# Reading an Antibody Interface on a SKP1-Like Protein

## The starting design and how it sits

The target is the SKP1 component POZ domain-containing protein from the hornbeam Carpinus fangiana. In plants and animals alike, SKP1 links F-box proteins to the rest of a ubiquitin ligase. Every structure and every outcome below is computed; nothing here has been measured at the bench.

Target sequence: MSTKSSLKKITLKSSDGEVFKVDKAIALESPTIKHMIKEDCVDNVIYIPNVSSKILAKVIKYCKKHVKAQSTNPEERTSDDDLSAWA

Starting design, an antibody Fv with a heavy and a light chain: VH: QVQLVQSGPEVKKPGASVKVSCKASGYTVTDSVISWVRQAPGQGLEWLGWILFDNGLTNYAQKFQGRVTMTTDTSTSTASMELRSLRSDDTAVYYCARDNGYEEDEGVSILRYRFDPWGQGTLVTVSS VL: DIQMTQSPVSLSASVGDRVTITCRASQSVSKYLNWYQQKPGRAPKLLIYYASSLQTGGPSRFSGRGSETEFSLTISSLQPEDFATYYCQQGLSNPVTFGQGTKLEIK

This is the structural model for those sequences.
Amino acid sequence: MSTKSSLKKITLKSSDGEVFKVDKAIALESPTIKHMIKEDCVDNVIYIPNVSSKILAKVIKYCKKHVKAQSTNPEERTSDDDLSAWA
Amino acid sequence: QVQLVQSGPEVKKPGASVKVSCKASGYTVTDSVISWVRQAPGQGLEWLGWILFDNGLTNYAQKFQGRVTMTTDTSTSTASMELRSLRSDDTAVYYCARDNGYEEDEGVSILRYRFDPWGQGTLVTVSS
Amino acid sequence: DIQMTQSPVSLSASVGDRVTITCRASQSVSKYLNWYQQKPGRAPKLLIYYASSLQTGGPSRFSGRGSETEFSLTISSLQPEDFATYYCQQGLSNPVTFGQGTKLEIK
């Protein structure tokens, strides 16, 4: 079993131009971002239209929580379900 | 020590273009961000935009959108800024600066625009 | 855009004086506020980041404080080399914006 140390980060640019560099595992928790990675992932740069940096920060926080919960406590539901369409 | 060394002064006529270069040394440039900031004589500081070295992603201030192009060359550790369709009010000292403001938290880094160090500046004079 | 307004625009003071310069943001920038010192003919130099953190190698007589929309830079005992122009700059969002500067002159 190989331990995967991801050196790859996904660069996300919000609609208002802010930059987030996110470990791929965290980014893949968002079905929307995962879909964008599959369609247009030549340079690992994803422009997120119509999502401000304020909202994107909340989405990423949600994704971090789910990655952490999967590594320590699988199958945990959260109260942040209204952000999950973007997560 | 981290250093940014810029190209020499330029004198241009209205309508011309200018390209200012900024060579970085003393750190690994692949994860860095370069911002460009200008200062007209006797005036304050005006941000033009930034470029990421690792992938060439840019963000330009709206005022300069369509007139500015920023590029990088990782093999020479050099960032460049080209300003086109020059006019007399583009006369300024142009600075490059490293954005040392990434805030890291458990696999997420957010750019938080903190400029250190700055290049020495490049005077661009636009006159007829 | 987040507008940054400094006060005063200029200030005359004597060596040994305590000096305070203020910076107000048009909307909250949390603690993402930086201060730069610029001497004539020189590039700006980072002095304070994250509202209150002194840049490495900076003199301890400089301190910053504030959050959200109201910030200040204080020099506890002014030295001859402190006569310069000081700029605040918000680091929260694009476009990056600076205050208009405060010129500190010898009295």

Residues are numbered sequentially along each chain, not by an antibody scheme.

In the modelled complex, the heavy chain does most of the work. Its CDR-H3 runs along a target strand, with backbone hydrogen bonds from heavy-chain Gly107, Ser109 and Leu111 to target Asp23, Lys21 and Val19. Between them, heavy-chain Val108 and Ile110 press on target Val22 and Phe20. Acidic heavy-chain residues pair with target lysines: Asp54 with Lys21, Glu104 with Lys9, Asp105 with Lys64. CDR-H2 covers target Lys13 and Val45. At the far edge, heavy-chain Tyr113 and light-chain Asn94 hold target Glu18.

## CDR-H2 and the strand-pairing part of CDR-H3

What happens when the heavy chain takes two changes, leucine 52 to methionine in CDR-H2 and leucine 111 to methionine in CDR-H3?

Prediction: this variant ranks better than the starting design and becomes the current lead. Leu52 only grazes target Thr11, Val19 and Lys21, whereas Met52 rests firmly against all three. Met111 keeps the packing and the backbone hydrogen bond that Leu111 has with target Val19. A likely reason is the fuller contact at position 52, though the two changes are not tested apart.

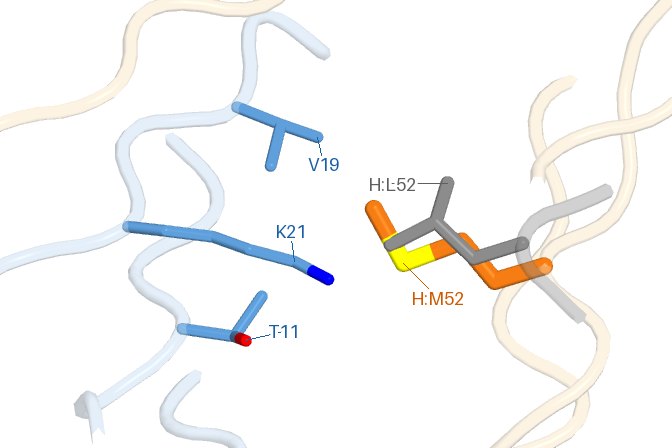
Heavy-chain leucine 52 to methionine, with the old side chain in gray, the new one in orange, and target Thr11, Val19 and Lys21 in blue. Each close-up shows one of several predicted models, with close polar atoms joined by dashes; a bond that most other predictions lack is treated as absent in the text.

Can the heavy chain of the current lead take leucine 57 to valine in CDR-H2 together with tyrosine 102 to histidine in CDR-H3?

Prediction: the pair is tolerated, ranking about level, and the current lead stays. Val57 still packs on target Val45 but loses Lys13, and His102 no longer holds Lys21 as Tyr102 does. Heavy-chain Asn59 also leaves Lys13, and Met111 loses its backbone bond to Val19. In return, heavy-chain Asn55 hydrogen-bonds to target Thr11, and Asn59 to the backbone of Gly17. Gains and losses may simply offset.

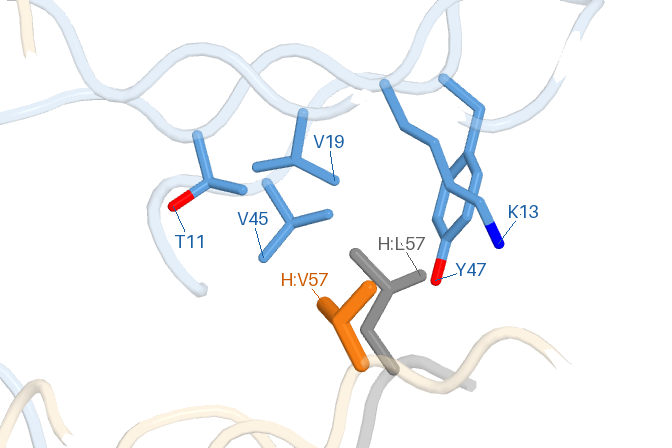
Heavy-chain leucine 57 to valine, with target Thr11, Lys13, Val19, Val45 and Tyr47.

## The target's Lys13 to Glu18 edge

How does the current lead respond to heavy-chain threonine 58 to leucine, in CDR-H2, plus light-chain asparagine 94 to tyrosine, in CDR-L3?

Prediction: the variant ranks worse, so neither change is kept. Leu58 retains the backbone hydrogen bond to target Lys13. Tyr94 retains only a backbone bond to target Glu18, losing the side-chain hydrogen bonds Asn94 makes to Glu18 and to the backbone of Gly17. Heavy-chain Asn59 trades its packing on Lys13 for a bond to the Gly17 backbone. The lost light-chain bonds are a plausible cause, but the pairing leaves leucine 58 under suspicion too.

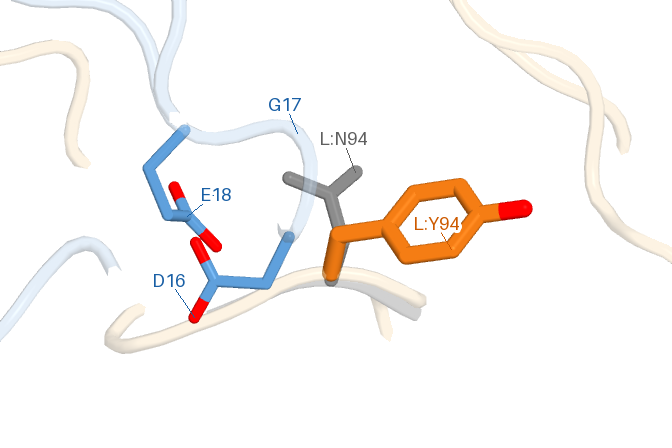
Light-chain asparagine 94 to tyrosine, with target Asp16, Gly17 and Glu18.

Would large aromatic side chains suit the heavy chain, with asparagine 59 to tryptophan in CDR-H2 and methionine 111 to tyrosine in CDR-H3?

Prediction: the combination is strongly damaging, and the current lead stands. Before the changes, Asn59 packs on target Lys13, while Met111 packs on and backbone-bonds with Val19. Afterwards the model settles on no reliable arrangement, so new contacts cannot be read. Added bulk may be the trouble, at either position or both.

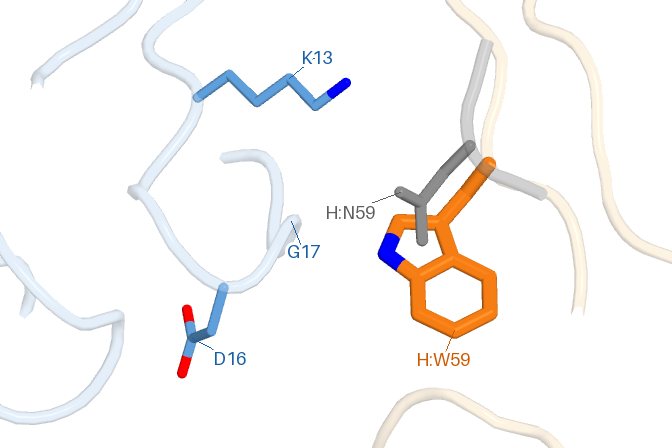
Heavy-chain asparagine 59 to tryptophan, with target Lys13, Asp16 and Gly17.

Target Glu18 is negative, so does it welcome heavy-chain tyrosine 113 to arginine in CDR-H3, made with light-chain serine 93 to proline in CDR-L3?

Prediction: this variant ranks far lower than the current lead, which is unchanged. Tyr113 hydrogen-bonds to and packs on Glu18, but Arg113 makes no steady contact. Neighboring heavy-chain Arg112 forms a salt bridge with Glu18 instead, and light-chain Pro93 packs on it where Ser93 only comes near. Light-chain Asn94 gains packing on target Gly17 but loses both hydrogen bonds to Glu18. Those losses probably outweigh the new charge pairing; which change matters more is unknown.

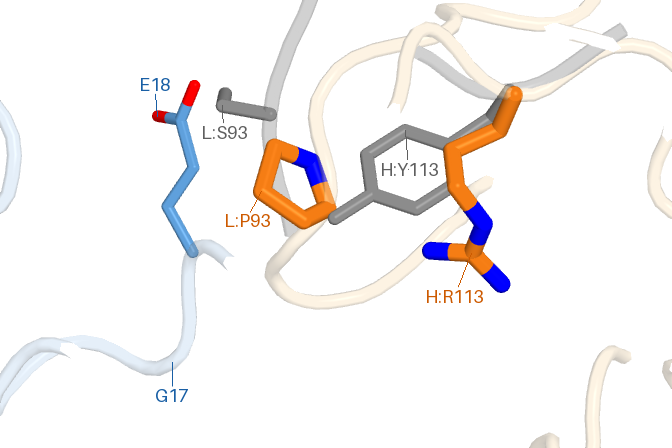
Heavy-chain tyrosine 113 to arginine and light-chain serine 93 to proline, with target Gly17 and Glu18.

## From CDR-H2 into the heart of CDR-H3

What does a negative charge do in CDR-H2, through the single heavy-chain change threonine 58 to glutamate?

Prediction: it is advantageous, and the variant becomes the current lead. The contacts do not explain this. Glu58 keeps the backbone hydrogen bond to target Lys13 that Thr58 has, while heavy-chain Asp54 loses its salt bridge with Lys21 and Asn59 its packing on Lys13. General attraction between an acidic side chain and this lysine-rich surface is a possible, unproven reason.

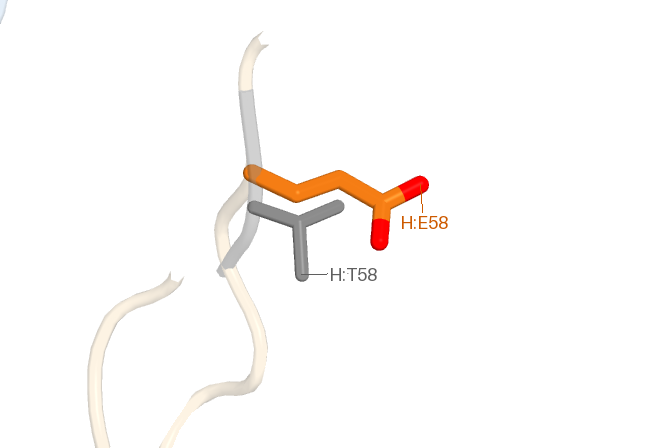
Heavy-chain threonine 58 to glutamate, with no target residue close enough to be drawn.

Does the current lead accept an arginine against target Phe20, by heavy-chain isoleucine 110 to arginine in CDR-H3?

Prediction: the variant ranks worse, and the change is dropped. Arg110 still packs on Phe20, as Ile110 does, but the next residue, heavy-chain Met111, loses both its packing and its backbone bond with target Val19. A regained salt bridge from heavy-chain Asp54 to Lys21 and new packing of Leu57 on Tyr47 do not make up for it. A charged side chain probably suits this apolar spot less well than isoleucine.

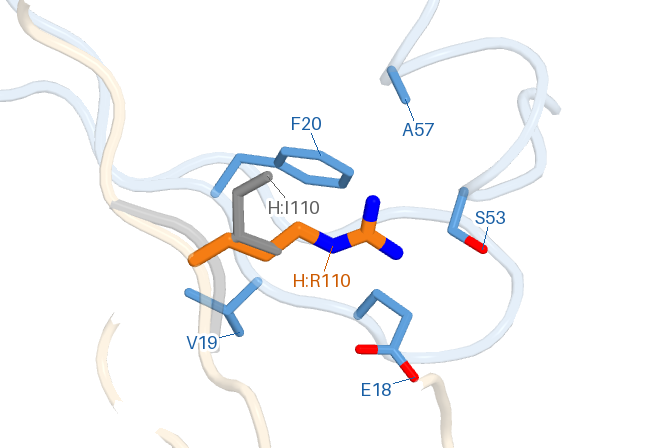
Heavy-chain isoleucine 110 to arginine, with target Glu18, Val19, Phe20, Ser53 and Ala57.

How sensitive is the tip of CDR-H3 to two small heavy-chain changes, glutamate 106 to aspartate and glycine 107 to alanine?

Prediction: very sensitive, as the variant ranks far worse and the current lead holds. Glu106 lies near target Ile26 and Lys64 without gripping either. Gly107 makes backbone hydrogen bonds to Lys9 and with Asp23. With the changes, no trustworthy placement emerges. Alanine's extra bulk may disturb a tight spot, but the shorter acid at 106 is not ruled out.

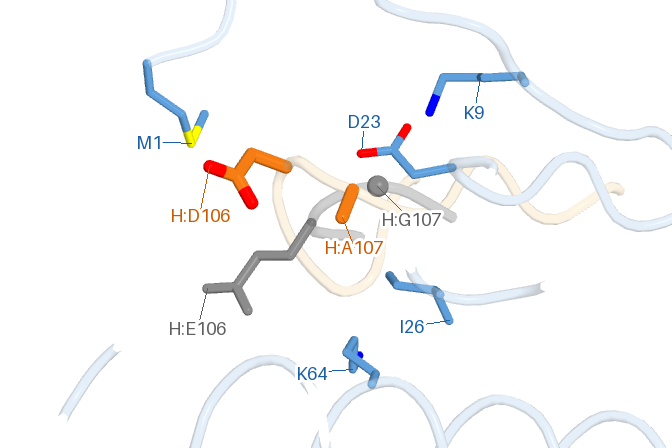
Heavy-chain glycine 107 to alanine and glutamate 106 to aspartate, with target Met1, Lys9, Asp23, Ile26 and Lys64.

Acidic side chains pair with several target lysines, so can one also sit at heavy-chain position 111 in CDR-H3, by methionine 111 to glutamate?

Prediction: the change is severely damaging, and the current lead remains. Met111 packs on target Val19 and shares a backbone hydrogen bond with it; with Glu111 the model loses any dependable pose. As this is a lone change, the result belongs to it. Putting a charge against apolar Val19 is the likely fault.

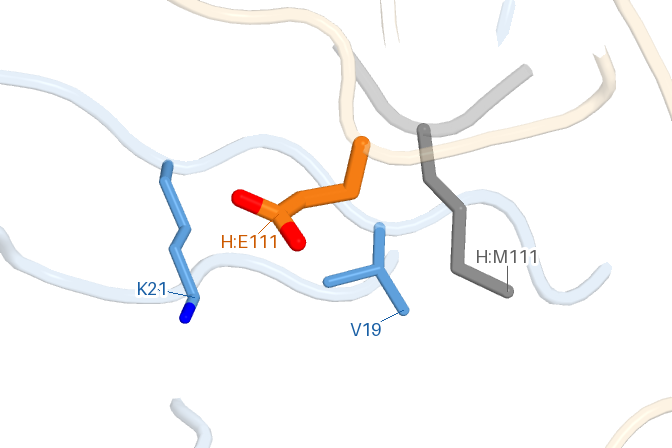
Heavy-chain methionine 111 to glutamate, with target Val19 and Lys21.

Is an extra salt bridge worth having, if heavy-chain serine 109 becomes aspartate in CDR-H3 while light-chain serine 93 becomes glycine in CDR-L3?

Prediction: this variant is far less likely to bind, by the model, than the current lead, which is retained. Asp109 does gain a salt bridge with target Lys9 and keeps Ser109's backbone bond with Lys21. Light-chain Gly93 loses the loose approach to Glu18, and neighboring Asn94 drops all its hydrogen bonds to Gly17 and Glu18. Losing that light-chain anchor may cost more than the salt bridge returns, though the changes are not separated.

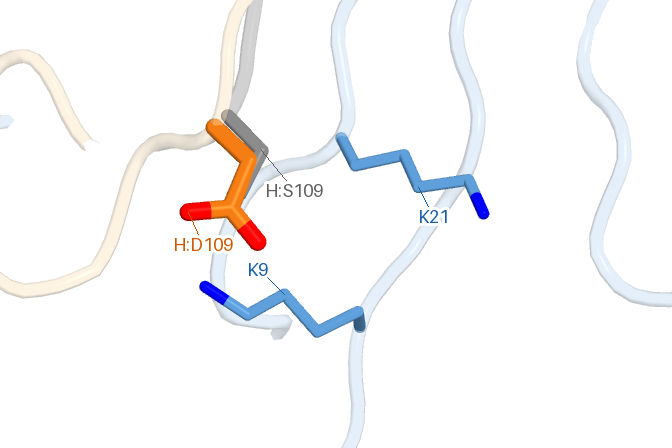
Heavy-chain serine 109 to aspartate, with target Lys9 and Lys21.

## Charge and size around the target's lysines

What if CDR-H2 of the heavy chain swaps leucine 57 for tyrosine and glutamate 58 for serine?

Prediction: the pair is heavily damaging, leaving the current lead in place. Leu57 packs on target Lys13 and Val45, and Glu58 gives a backbone hydrogen bond to Lys13. No credible pose replaces these contacts. A bulkier side chain at 57 and a lost negative charge at 58 are both possible causes.

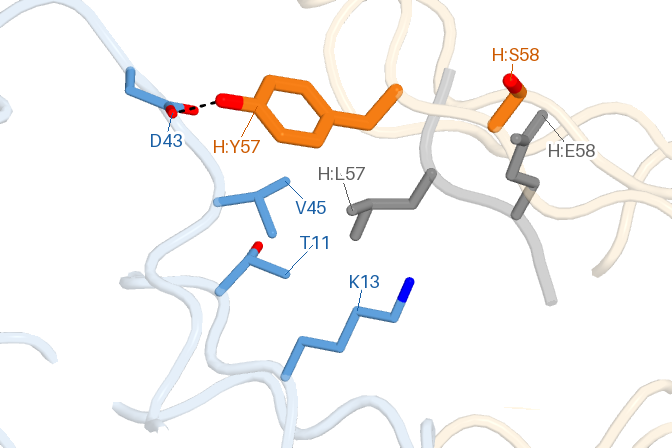
Heavy-chain leucine 57 to tyrosine and glutamate 58 to serine, with target Thr11, Lys13, Asp43 and Val45.

Can the negative charge move within the heavy chain, with glutamate 58 to glutamine in CDR-H2 and serine 109 to glutamate in CDR-H3?

Prediction: the variant ranks about the same, so the current lead does not change. Gln58 keeps the backbone bond to target Lys13, and Glu109 keeps the one with Lys21. No salt bridge appears at 109. One negative charge goes and another arrives, which may be why the balance holds.

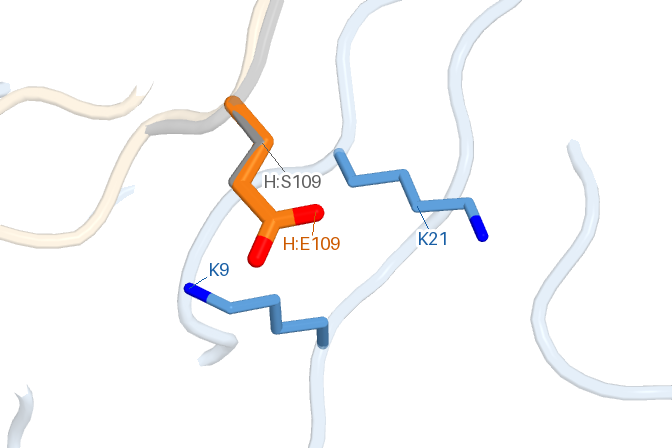
Heavy-chain serine 109 to glutamate, with target Lys9 and Lys21.

Could an aromatic replace an acid near target Lys64, by heavy-chain aspartate 105 to tryptophan, alongside glycine 107 to alanine, both in CDR-H3?

Prediction: the variant ranks far lower, and the current lead survives. Asp105 makes a salt bridge and a backbone hydrogen bond to Lys64, while Gly107 bonds through its backbone to Lys9 and with Asp23. The altered loop has no convincing pose. Tryptophan cannot supply the lost negative charge, but alanine 107 may share the blame.

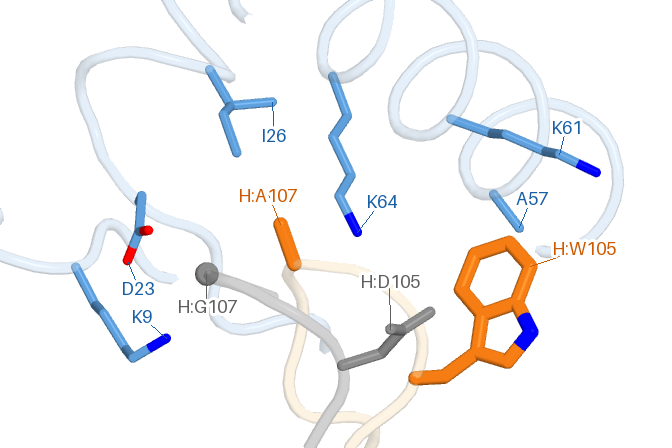
Heavy-chain glycine 107 to alanine and aspartate 105 to tryptophan, with target Lys9, Asp23, Ile26, Ala57, Lys61 and Lys64.

## CDR-H1 and the two ends of CDR-H3

What follows from removing two heavy-chain acids, with aspartate 31 to valine in CDR-H1 and glutamate 106 to arginine in CDR-H3?

Prediction: the result is strongly damaging, and the current lead is kept. Asp31 hovers near target Lys21, but Val31 has no steady contact. Arg106 sits close to target Lys64 and Lys68, where Glu106 lies near Ile26 and Lys64. Heavy-chain Asn59 regains packing on Lys13, to little avail. Repulsion between like charges is the probable main cost, although valine 31 may contribute.

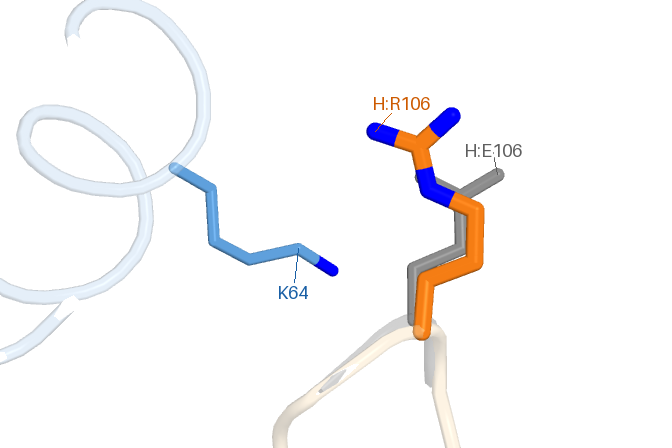
Heavy-chain glutamate 106 to arginine, with target Lys64.

Does position 31 matter by itself, when heavy-chain aspartate 31 in CDR-H1 becomes phenylalanine?

Prediction: it does, since the variant ranks worse than the current lead and is set aside. Phe31 has no steady target contact, whereas Asp31 at least approaches Lys21. Heavy-chain Asp54 recovers its salt bridge with Lys21, yet the ranking still falls. Losing a negative charge near a lysine is a reasonable explanation.

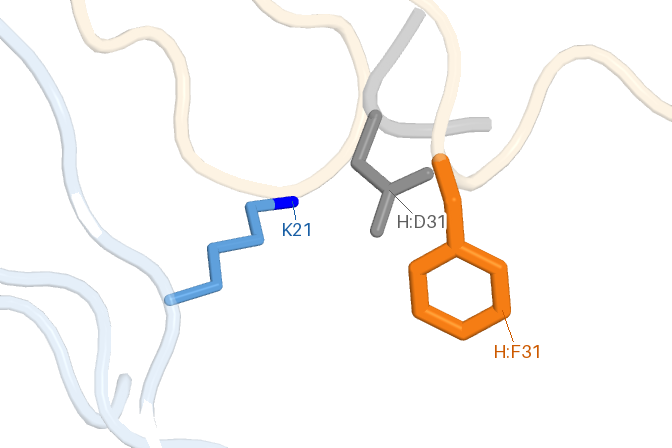
Heavy-chain aspartate 31 to phenylalanine, with target Lys21.

How does heavy-chain leucine 57 to valine in CDR-H2 fare when joined by aspartate 99 to asparagine, at the start of CDR-H3?

Prediction: the combination is advantageous and becomes the current lead. Val57 keeps target Val45 and gives up Lys13. Position 99 touches nothing on the target before or after. Heavy-chain Asp54 regains its salt bridge with Lys21, while Tyr113 loses packing on Glu18 but keeps its hydrogen bond. The recovered salt bridge may help; the contacts do not show what asparagine 99 adds.

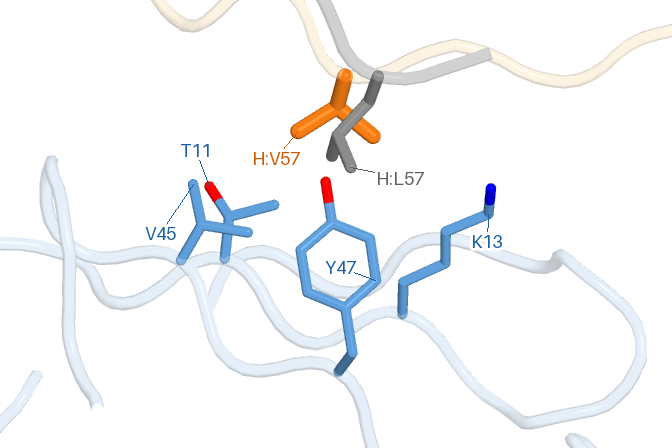
Heavy-chain leucine 57 to valine, with target Thr11, Lys13, Val45 and Tyr47.

## What this target wants from a binder

The last lead is the best design overall, and it ranks far better than the start, by the model. It carries five heavy-chain changes: methionine 52, valine 57, glutamate 58, asparagine 99 and methionine 111. The light chain is unchanged.

Final design: VH: QVQLVQSGPEVKKPGASVKVSCKASGYTVTDSVISWVRQAPGQGLEWLGWIMFDNGVENYAQKFQGRVTMTTDTSTSTASMELRSLRSDDTAVYYCARNNGYEEDEGVSIMRYRFDPWGQGTLVTVSS VL: DIQMTQSPVSLSASVGDRVTITCRASQSVSKYLNWYQQKPGRAPKLLIYYASSLQTGGPSRFSGRGSETEFSLTISSLQPEDFATYYCQQGLSNPVTFGQGTKLEIK

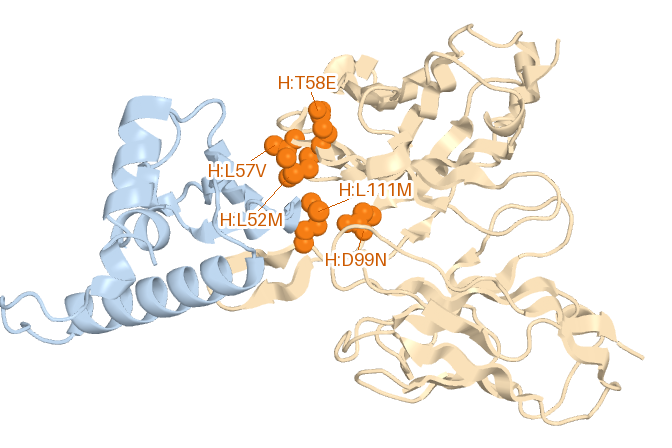
The whole final complex, with the target in pale blue, the binder in pale orange, and side chains that differ from the start as orange spheres.

The predictions favor an apolar ridge in CDR-H3 set against the target strand. Heavy-chain position 111 needs an apolar side chain such as leucine or methionine on target Val19: glutamate fails alone, and tyrosine fails in a pair. Position 110 favors isoleucine over arginine on Phe20. Val108, never varied, packs on Val22, Ile60 and Lys64.

Around that ridge, the predictions favor acids facing lysines. Heavy-chain Asp105 pairs with target Lys64, and Asp54 with Lys21 in the final model. Aspartate beats phenylalanine at position 31, and glutamate beats threonine at 58. More acid is not always better, since aspartate 109 appears in a failing pair and glutamate 109 in a neutral one. Arginine at 106, near Lys64 and Lys68, is best avoided, though it is tested only alongside valine 31.

In CDR-H2, modest apolar side chains are favored: methionine at 52, and leucine or valine at 57 beside target Val45. Tyrosine at 57 and tryptophan at 59 appear only in failing pairs, so they are cautions rather than settled rules.

Finally, the predictions favor leaving certain places alone. Glycine 107 in the heavy chain fails as alanine in two different pairs. Heavy-chain Tyr113 and light-chain Asn94 hold target Glu18 by hydrogen bonds, and every variant that alters them, or light-chain Ser93, ranks lower. Each of those also carries a second change, so the evidence is suggestive, not conclusive.